# Designing a minibinder against thiosulfate dehydrogenase

The target is thiosulfate dehydrogenase from Thermaceae.

Target sequence: MNRPSTLLLVLITTLVFAQPPAPSISTQAQRGMALVLQQCAACHGARLEGRYGPPLSGPHFLGRWGGRGAEELRRYILTRMPLGRAGSLSQEQTLDLLAYLLQANGVLHAETLNLEALPKLVLPRP

Starting binder sequence: MKKEEYLKFKKENPEEYKKQKEEFKKLNKMLAKDLDIDYEDLGEYMSDEILVRLYNAIKKELGEPEEVYKKLKTKKQKQEFLKYIIKLIEKIDQ

This is the structural model for those sequences.
């Protein structure tokens, strides 16, 4: 019979108390999520899990984009996506999408994202 | 081709399955190169199932994809073919 160690119980308790309450996402990220469902999910999955295109969250995504700046990702989305109609997203739409993607990957919590903040944001490695 | 049809096809046609998979991978690499698209966004992530299901969808409507692609001469024609493939992707599970 395996019981969690005292250290494991403390870690579980600490994580629960340290977690902010869901569902605190910015209005910007909410718009980004709606845009993802409308414009991206057919290829990338409604939960960003990947489908015909690559995942937009998790280890595969962070393996590709980890250590790279959020501004680089913004420009890539703005200029190269969606496939078949690249360049069709506005700068505001792209920023909204990016805010959602960064939140989905744990980079943002509820912050509003603006262009001036992007050079300071580096995506985590997986 | 539906997912259930794919499983039967793979079991019953192993050599054609292998051919279709490899030909469509090659086509995706050529298409990505010809249109200046990162292969990671188009072909690299596609599963073997999707490769073969798309191959057969194109074959049924237009003929063997590698032969269809050979007839495309301009970047605009290849862009239109990409849009066609994306439309197929959007409906393949419907």
């Amino acid at each position: 019979m395996n019981r969690p160690s005292t250290l494991l119980l403390v870690l579980i308790t600490t994580l629960v108390f340290a977690q902010p309450p869901a569902p605190s996402i910015s209005t910007q990220a909410q718009r980004g999520m709606a845009l993802v469902l409308q414009q991206c999910a057919a290829c990338h999955g409604a939960r960003l899990e990947g489908r015909y295109g690559p995942p937009l969250s998790g280890p595969h995504f962070l393996g590709r984009w980890g250590g790279r700046g959020a501004e680089e990702l913004r420009r890539y989305i703005l200029t190269r996506m969606p496939l078949g109609r690249a360049g069709s997203l506005s700068q505001e739409q792209t920023l909204d999408l990016l805010a959602y993607l960064l939140q989905a990957n744990g980079v943002l919590h509820a912050e509003t994202l603006n262009l001036e903040a992007l050079p300071k944001l580096v995506l985590p490695r997986p | 081709m539906k997912k259930e049809e794919y499983l039967k096809f793979k079991k019953e046609n192993p050599e054609e399955y292998k051919k279709q998979k490899e030909e469509f991978k090659k086509l995706n690499k050529m298409l990505a190169k010809d249109l200046d698209i990162d292969y990671e966004d188009l072909g690299e992530y596609m599963s073997d199932e999707i490769l073969v299901r798309l191959y057969n969808a194109i074959k049924k409507e237009l003929g063997e994809p590698e032969e269809v692609y050979k007839k495309l001469k301009t970047k605009k024609q290849k862009q239109e073919f990409l849009k066609y493939i994306i439309k197929l992707i959007e409906k393949i599970d419907q």

Every structure and binding outcome here is a computer prediction, not a laboratory measurement.

## The binder's acidic loop and terminal helices

Step 1. The parent, meaning the best design so far, is at first the starting binder. Its loop residue Ile37 rests on target Leu83, its Glu40 forms a salt bridge with target Arg64, and its Ile92, in helix 5, lies against target Tyr52. Say we engineer Ile37→Gln, Glu40→Asp and Ile92→Tyr into it. Gain, loss, or no real change in predicted binding?

Prediction: Loss, so the parent stays. Gln37 and Tyr92 only graze the target, and Asp40 touches target Arg64 without the salt bridge. The shorter acid may lack reach, but any of the three could be responsible.

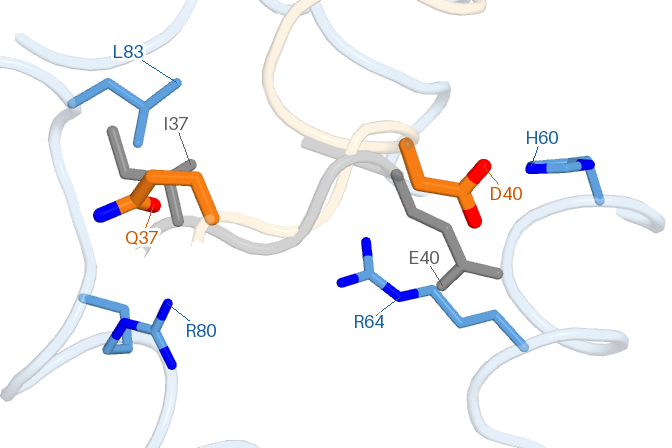
Binder Glu40→Asp and Ile37→Gln, with old side chains in gray, new ones in orange, and target His60, Arg64, Arg80 and Leu83 in blue. Each close-up shows one of several predicted models, with close polar atoms joined by dashes; the discussion ignores those that don't recur across predictions.

Step 2. Binder Phe9, in helix 1, has no lasting contact with the target. Does Phe9→Leu make this a better predicted binder?

Prediction: No, it is about the same, and the parent is kept. Leucine makes no steady contact either, which probably explains the indifference.

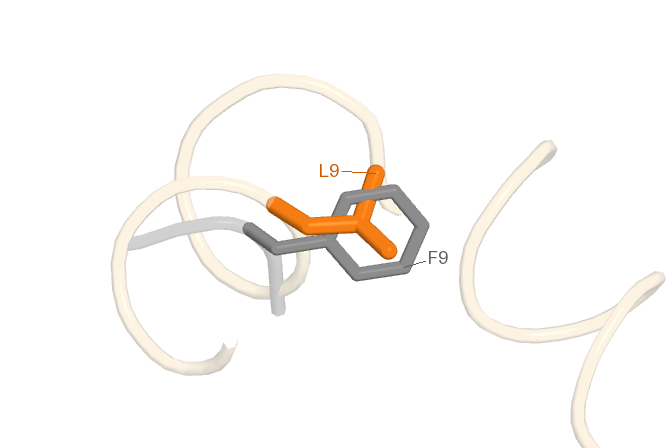
Binder Phe9→Leu, with no target residue near enough to draw.

Step 3. Binder Asp41 forms a salt bridge with target Arg64, hydrogen-bonds to target Tyr76, and nestles against that ring and target Met81. Binder Tyr45 covers the target loop around Pro54 and hydrogen-bonds to the backbone of target Glu49. Near the binder's end, Asp93 pairs with target Arg51 and hydrogen-bonds to target Tyr52. Evaluate Asp41→Ile, Tyr45→His and Asp93→Ser: is the modelled binder better, worse, or equivalent?

Prediction: Far worse, and the parent stands. The variant cannot be placed reliably on the target, so no new contacts can be read. Removing two acids that face arginines is a plausible cause, though the histidine may contribute.

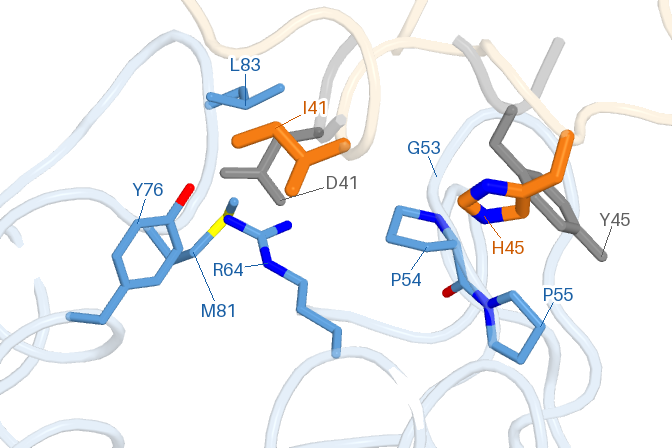
Binder Asp41→Ile and Tyr45→His, with target Pro54, Arg64, Tyr76 and Met81.

Step 4. Binder Asp41 bonds to target Arg64 and Tyr76, while binder Ile86, in helix 5, leans on target Leu83. Up, down, or flat: predicted binding after Asp41→Trp and Ile86→Trp?

Prediction: Sharply down, and neither is kept. No trustworthy bound arrangement emerges. The bulky indoles may not fit, and tryptophan cannot replace the lost charge.

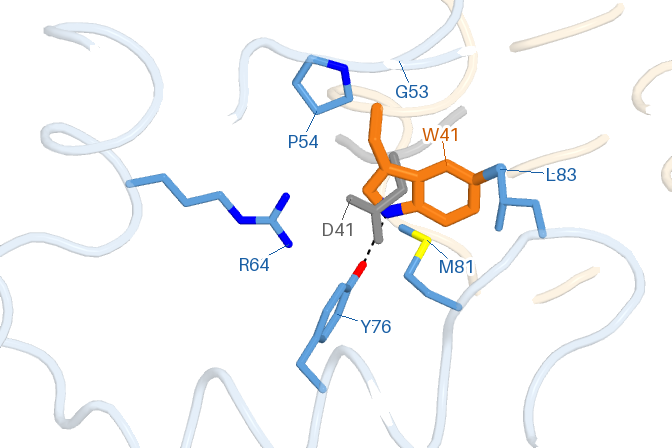
Binder Asp41→Trp, with target Pro54, Arg64, Tyr76 and Met81.

Step 5. Binder Phe24, in helix 2, makes no steady target contact, and binder Ile89, in helix 5, sits against target Tyr52. Do Phe24→Met and Ile89→Leu damage predicted binding?

Prediction: They don't; binding improves, and both enter the new parent. Leu89 still sits against target Tyr52 and now hydrogen-bonds to it through the binder's backbone. Moving the side-chain branch outward may let the tyrosine settle better, although an indirect effect of Met24 cannot be excluded.

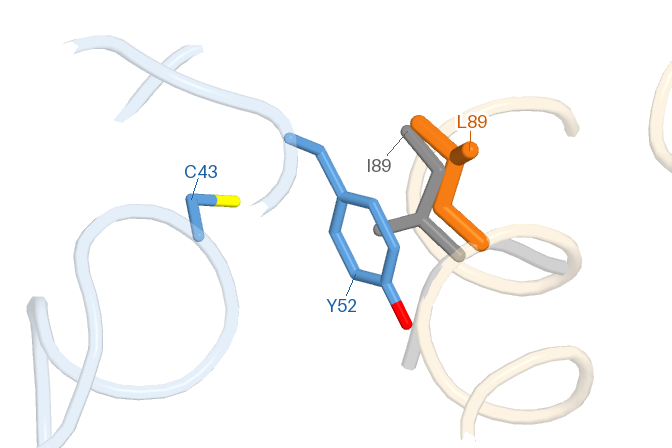
Binder Ile89→Leu, with target Cys43 and Tyr52.

Step 6. Binder Asp41 holds target Arg64 and Tyr76, and binder Leu89 holds target Tyr52. How does a variant with Asp41→Thr and Leu89→Asp compare with the parent in predicted affinity?

Prediction: It falls far short and is dropped. Its position on the target is uncertain. It probably suffers from losing a charge where one is wanted, gaining one where a nonpolar surface serves, or both.

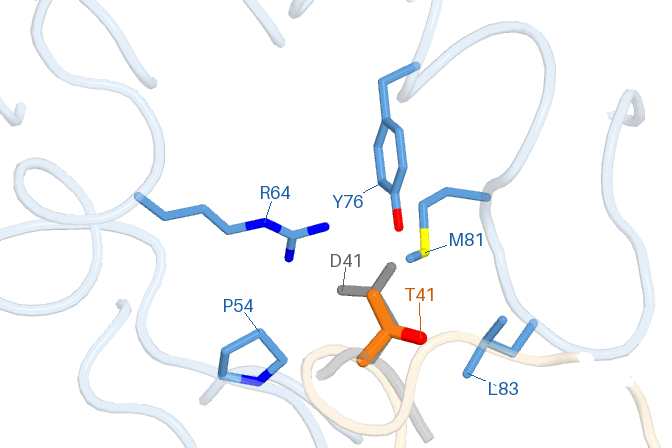
Binder Asp41→Thr, with target Arg64, Tyr76 and Met81.

## Helix 5 and the loop across from it

Step 7. Binder Glu90, in helix 5, touches target Ala42. Say we introduce Glu90→Val. Gain, loss, or no real change in computed binding?

Prediction: No real change, so Glu90 stays. Valine just brushes target Ala42 and Tyr52, and binder Asp93 picks up a hydrogen bond to that tyrosine. Position 90 seems peripheral.

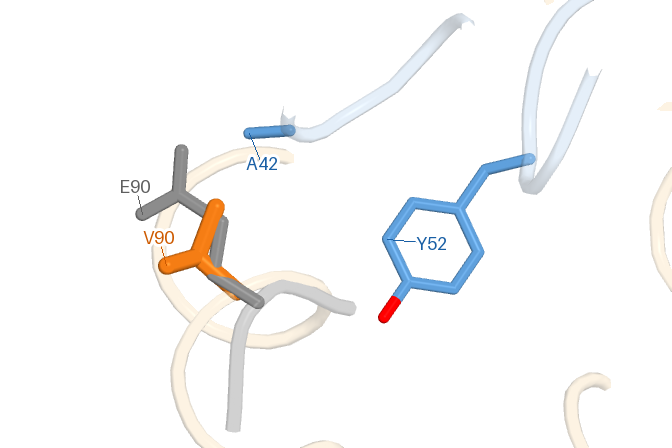
Binder Glu90→Val, with target Ala42 and Tyr52.

Step 8. Binder Met30, in helix 2, and Leu54, in helix 3, lack steady target contacts. Binder Lys83, in helix 5, lies on target Gly84. Do Met30→Leu, Leu54→Ile and Lys83→Arg make a better predicted binder?

Prediction: Yes, they do, and all three are carried forward. Arg83 keeps the contact with target Gly84 and adds a hydrogen bond to its backbone, while binder Glu90 eases away from target Ala42. Arginine's long reach and multiple donors suit an exposed carbonyl, but the other two mutations may share the credit.

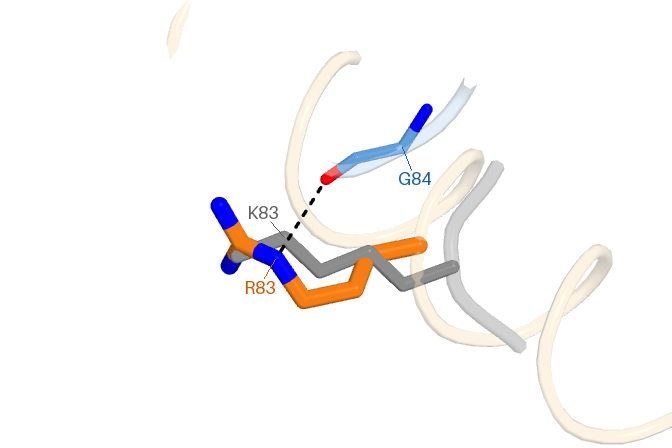
Binder Lys83→Arg, with target Gly84.

Step 9. The backbone of binder loop residue Asp36 hydrogen-bonds to target Arg80. Binder Ile86 and Leu89 meet target Leu83 and Tyr52, respectively. Evaluate Asp36→Leu, Ile86→Tyr and Leu89→Pro: should we expect a better binder, a worse one, or an equivalent?

Prediction: A much worse binder, which is discarded. Leu36 loses the hydrogen bond, Tyr86 contacts target Cys43 and Leu83, and Pro89 still meets target Tyr52. Proline has no amide hydrogen and may distort helix 5, a cost that contacts alone would not show.

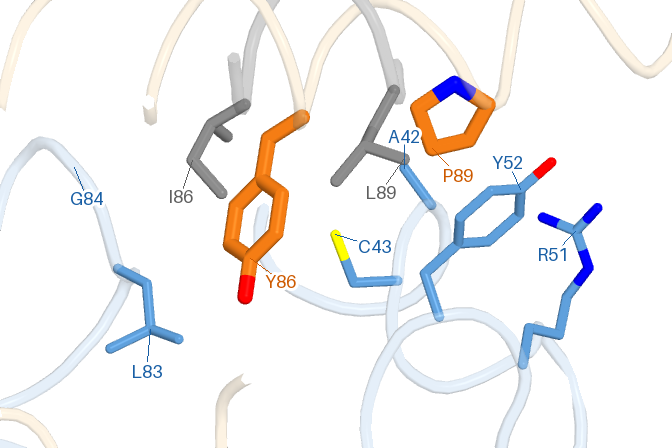
Binder Ile86→Tyr and Leu89→Pro, with target Cys43, Tyr52 and Leu83.

Step 10. Binder Tyr45 now lies over target Gly53, Pro54 and Pro55. Binder Arg83 bonds to target Gly84, and binder Glu90 skims target Ala42. Up, down, or flat: modelled binding after Tyr45→Leu, Arg83→Thr and Glu90→Phe?

Prediction: Down, leaving the parent unchanged. Leu45 shifts to target Tyr52, Thr83 keeps the hydrogen bond, and Phe90 spreads over target Ala42, Cys43 and Tyr52. Binder Asp36 gains a salt bridge to target Arg80 and binder Asp38 a backbone hydrogen bond to target Tyr76, while binder Leu82 leaves target Gly84. Aromatic rings stack well on proline, so losing Tyr45 may outweigh the additions.

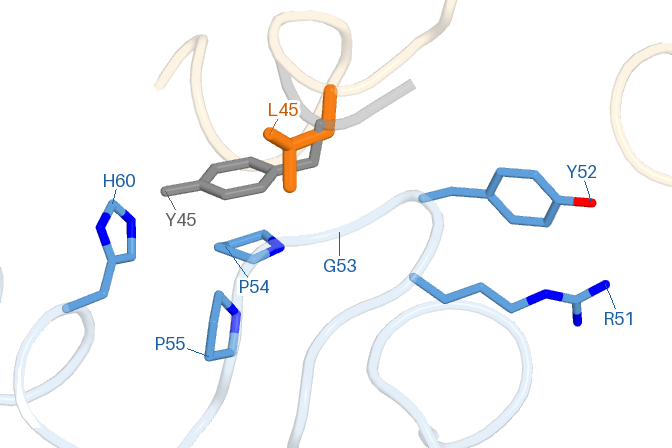
Binder Tyr45→Leu, with target Tyr52, Gly53, Pro54 and Pro55.

## Around target Arg64, Tyr76 and Leu83

Step 11. Binder Asp41 is paired with target Arg64 and Tyr76, whereas binder Glu90 hardly reaches target Ala42. Do Asp41→Phe and Glu90→Met damage predicted binding?

Prediction: They do; binding suffers badly, and the parent stays. Phe41 contacts target His44, Pro54, Arg64, Tyr76 and Met81, and Met90 rests on target Ala42. Binder Tyr45 and Asp93 also settle against target Tyr52. The wider contact apparently cannot repay the missing salt bridge and hydrogen bond.

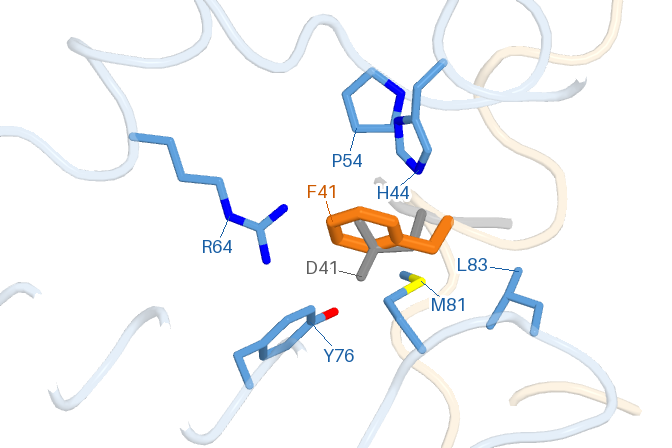
Binder Asp41→Phe, with target His44, Pro54, Arg64, Tyr76 and Met81.

Step 12. Binder loop residue Asp38 forms a salt bridge with target Arg64. Binder Ile50, in helix 3, touches target Tyr52, and binder Asp93 bonds to target Arg51 and Tyr52. How does a variant with Asp38→Trp, Ile50→Leu and Asp93→Glu compare with the parent in expected affinity?

Prediction: It falls far below and is set aside. Trp38 lies against target Arg64, Arg68 and Tyr76, with a backbone hydrogen bond to the last. Leu50 still touches target Tyr52, and Glu93 keeps the salt bridge but not the hydrogen bond. Target Arg64 loses its bridges to both binder Asp38 and Glu40, a likely source of the damage.

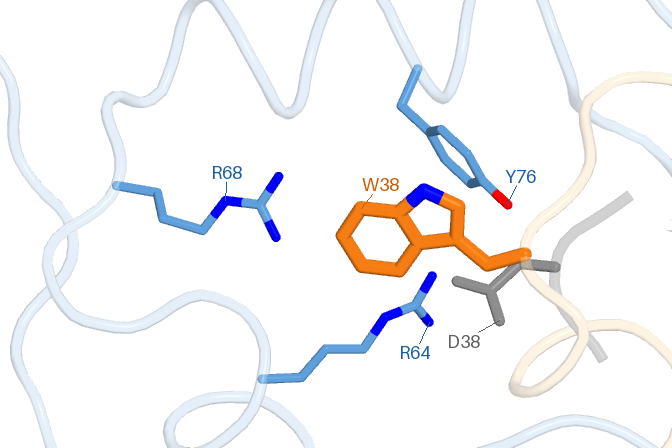
Binder Asp38→Trp, with target Arg64, Arg68 and Tyr76.

Step 13. Binder Lys29, in helix 2, and Gly63, in a loop, have no stable target contact. Binder Ile86 presses on target Leu83. Say we make Lys29→Arg, Gly63→Asn and Ile86→Leu. Gain, loss, or no real change in predicted binding?

Prediction: Loss, and none is kept. Leu86 touches both target Leu83 and Tyr52, while the other two remain unengaged. The contacts do not explain this result.

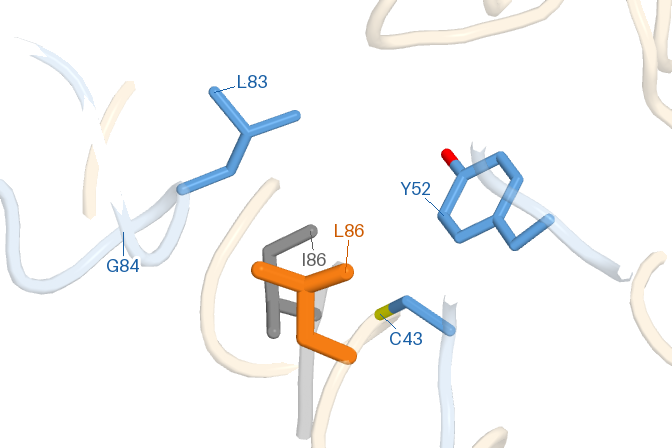
Binder Ile86→Leu, with target Cys43, Tyr52, Leu83 and Gly84.

Step 14. Binder Asp41 engages target Arg64 and Tyr76, binder Tyr45 covers target Gly53 to Pro55, and binder Asp93 bonds to target Arg51 and Tyr52. Do Asp41→Val, Tyr45→Glu and Asp93→Glu make a better modelled binder?

Prediction: No, a far worse one, so the parent remains. Val41 touches only target Met81 and Leu83. Glu45 trades the proline surface for a hydrogen bond to target His60, Glu93 holds target Arg51 but releases the tyrosine, and binder Leu82 slips off target Gly84. Several losses probably add up.

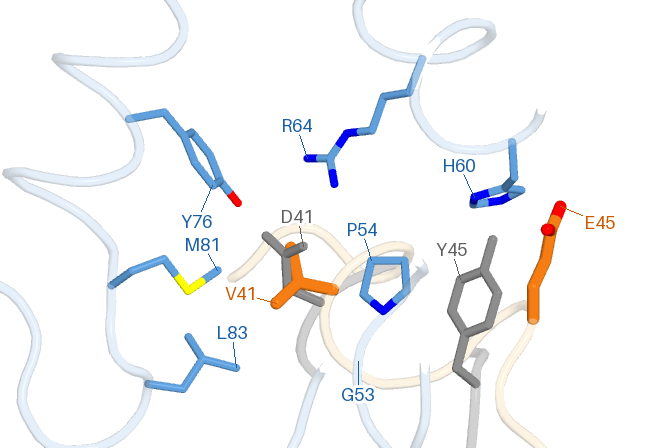
Binder Asp41→Val and Tyr45→Glu, with target Pro54, His60, Arg64 and Met81.

## Target Tyr52 and the surrounding surface

Step 15. Binder Met46, in the loop, makes only glancing contact with target Tyr52. Evaluate Met46→Ala: is the predicted binder better, worse, or equivalent?

Prediction: Better, and it becomes the parent. Ala46 sits directly against target Tyr52. Binder Leu42 and Asn28, the latter in helix 2, now reach that ring too, and Asn28 hydrogen-bonds to it. This mutation is alone, so it earns the credit. Methionine's bulk probably keeps the tyrosine from seating among these neighbours.

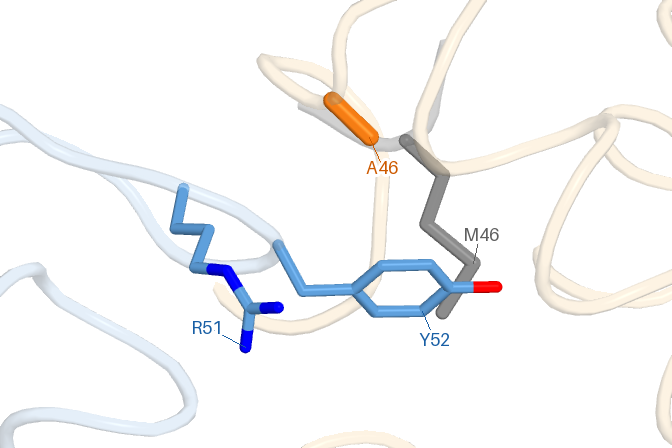
Binder Met46→Ala, with target Arg51 and Tyr52.

Step 16. In the binder's loop, Glu40 bonds to target His60 and Arg64, Leu42 contacts target Tyr52 and Leu83, and Gly43 shares a backbone-to-backbone hydrogen bond with target Tyr52. Up, down, or flat: computed binding after Glu40→Tyr, Leu42→Met and Gly43→Tyr?

Prediction: Steeply down, and the parent is retained. Tyr40 and Met42 scarcely meet the target, Tyr43 has no steady contact, and binder Asp38 loses a hydrogen bond to target Tyr76. The loop may need glycine's flexibility as well as glutamate's charge.

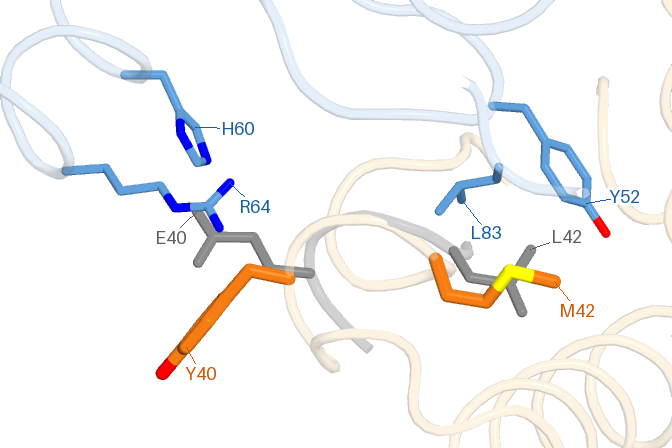
Binder Glu40→Tyr and Leu42→Met, with target Tyr52, His60, Arg64 and Leu83.

Step 17. Binder Leu51, in helix 3, flanks target Tyr52, and binder Arg83 bonds to the backbone of target Gly84. Do Leu51→Trp and Arg83→Gln damage predicted binding?

Prediction: They do, severely, and both are rejected. Each new residue preserves the old contacts, but binder Asn28 no longer lies against target Tyr52, and binder Asp38 loses its bond to target Tyr76. Tryptophan may crowd target Tyr52, though glutamine's part cannot be separated.

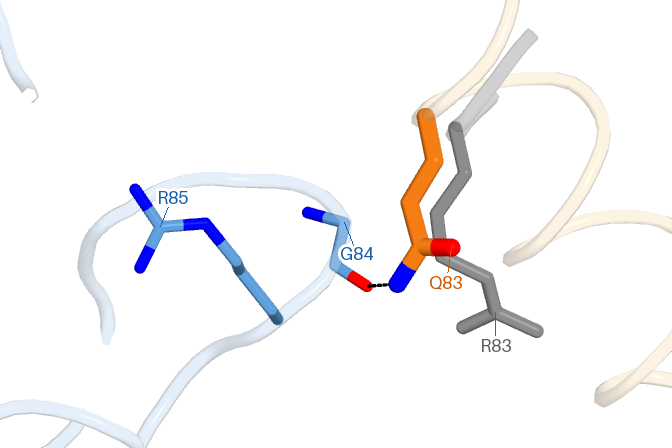
Binder Arg83→Gln, with target Gly84 and Arg85.

Step 18. Binder Asp41 still has its salt bridge to target Arg64 and its hydrogen bond to target Tyr76. How does the Asp41→Val variant compare with the parent in predicted affinity?

Prediction: It falls short, and Asp41 stays. Valine contacts target Pro54, Met81 and Leu83 but makes neither polar bond, and binder Leu42 comes off target Tyr52. With this mutation isolated, we can infer that nonpolar contact does not replace the carboxylate, which fits every other variant at this position.

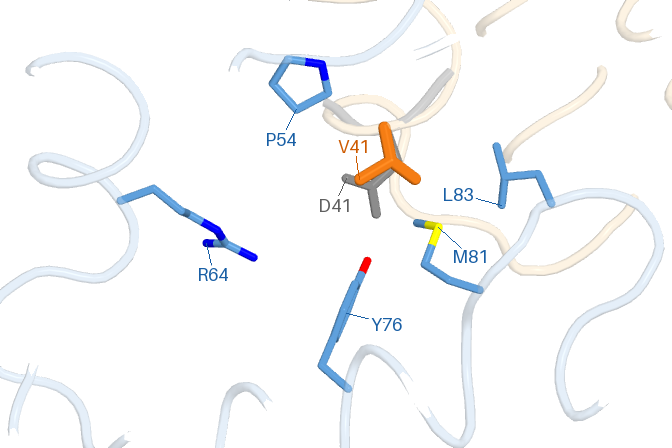
Binder Asp41→Val, with target Pro54, Arg64, Tyr76, Met81 and Leu83.

## The whole interface

The best design is the parent from step 15, predicted to bind far better than the start, with a confidently modelled interface. It carries Phe24→Met, Met30→Leu, Met46→Ala, Leu54→Ile, Lys83→Arg and Ile89→Leu.

Final binder sequence: MKKEEYLKFKKENPEEYKKQKEEMKKLNKLLAKDLDIDYEDLGEYASDEILVRIYNAIKKELGEPEEVYKKLKTKKQKQEFLRYIIKLLEKIDQ

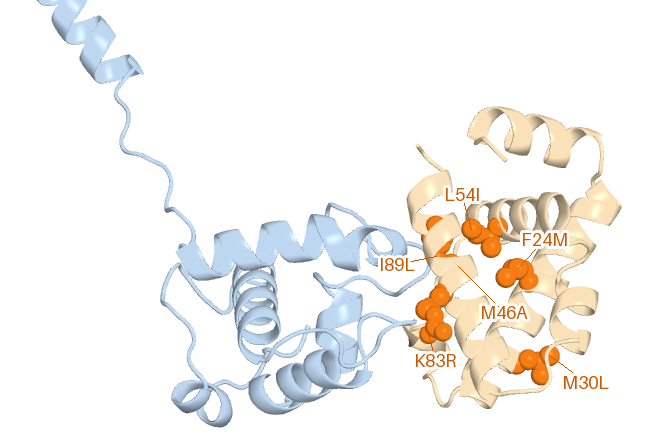
The final complex, with the target in pale blue, the binder in pale orange and side chains that differ from the start as orange spheres.

What does this target want? The predictions favor an acidic binder loop, with Asp38, Glu40 and Asp41 gathered around target Arg64 and the two aspartates also bonding to target Tyr76. The evidence is firmest for Asp41. Binder Asp93 supplies another acid for target Arg51.

They also favor a close but uncrowded pocket for target Tyr52: a small alanine at binder position 46, aliphatic side chains at 42, 50, 51 and 89, and hydrogen bonds from binder Asn28 and the Gly43 backbone. Binder Tyr45 offers a ring to target Pro54, binder Ile37 and Leu82 cover target Leu83, and binder Arg83 reaches the backbone of target Gly84, though none of these is tested alone.

The predictions argue against trading the loop's acids for hydrophobic residues, even where contact widens. More tentatively, since the mutations come in groups, they discourage bulky rings at binder positions 43 and 51, removal of the ring at 45, and proline or an acid at 89.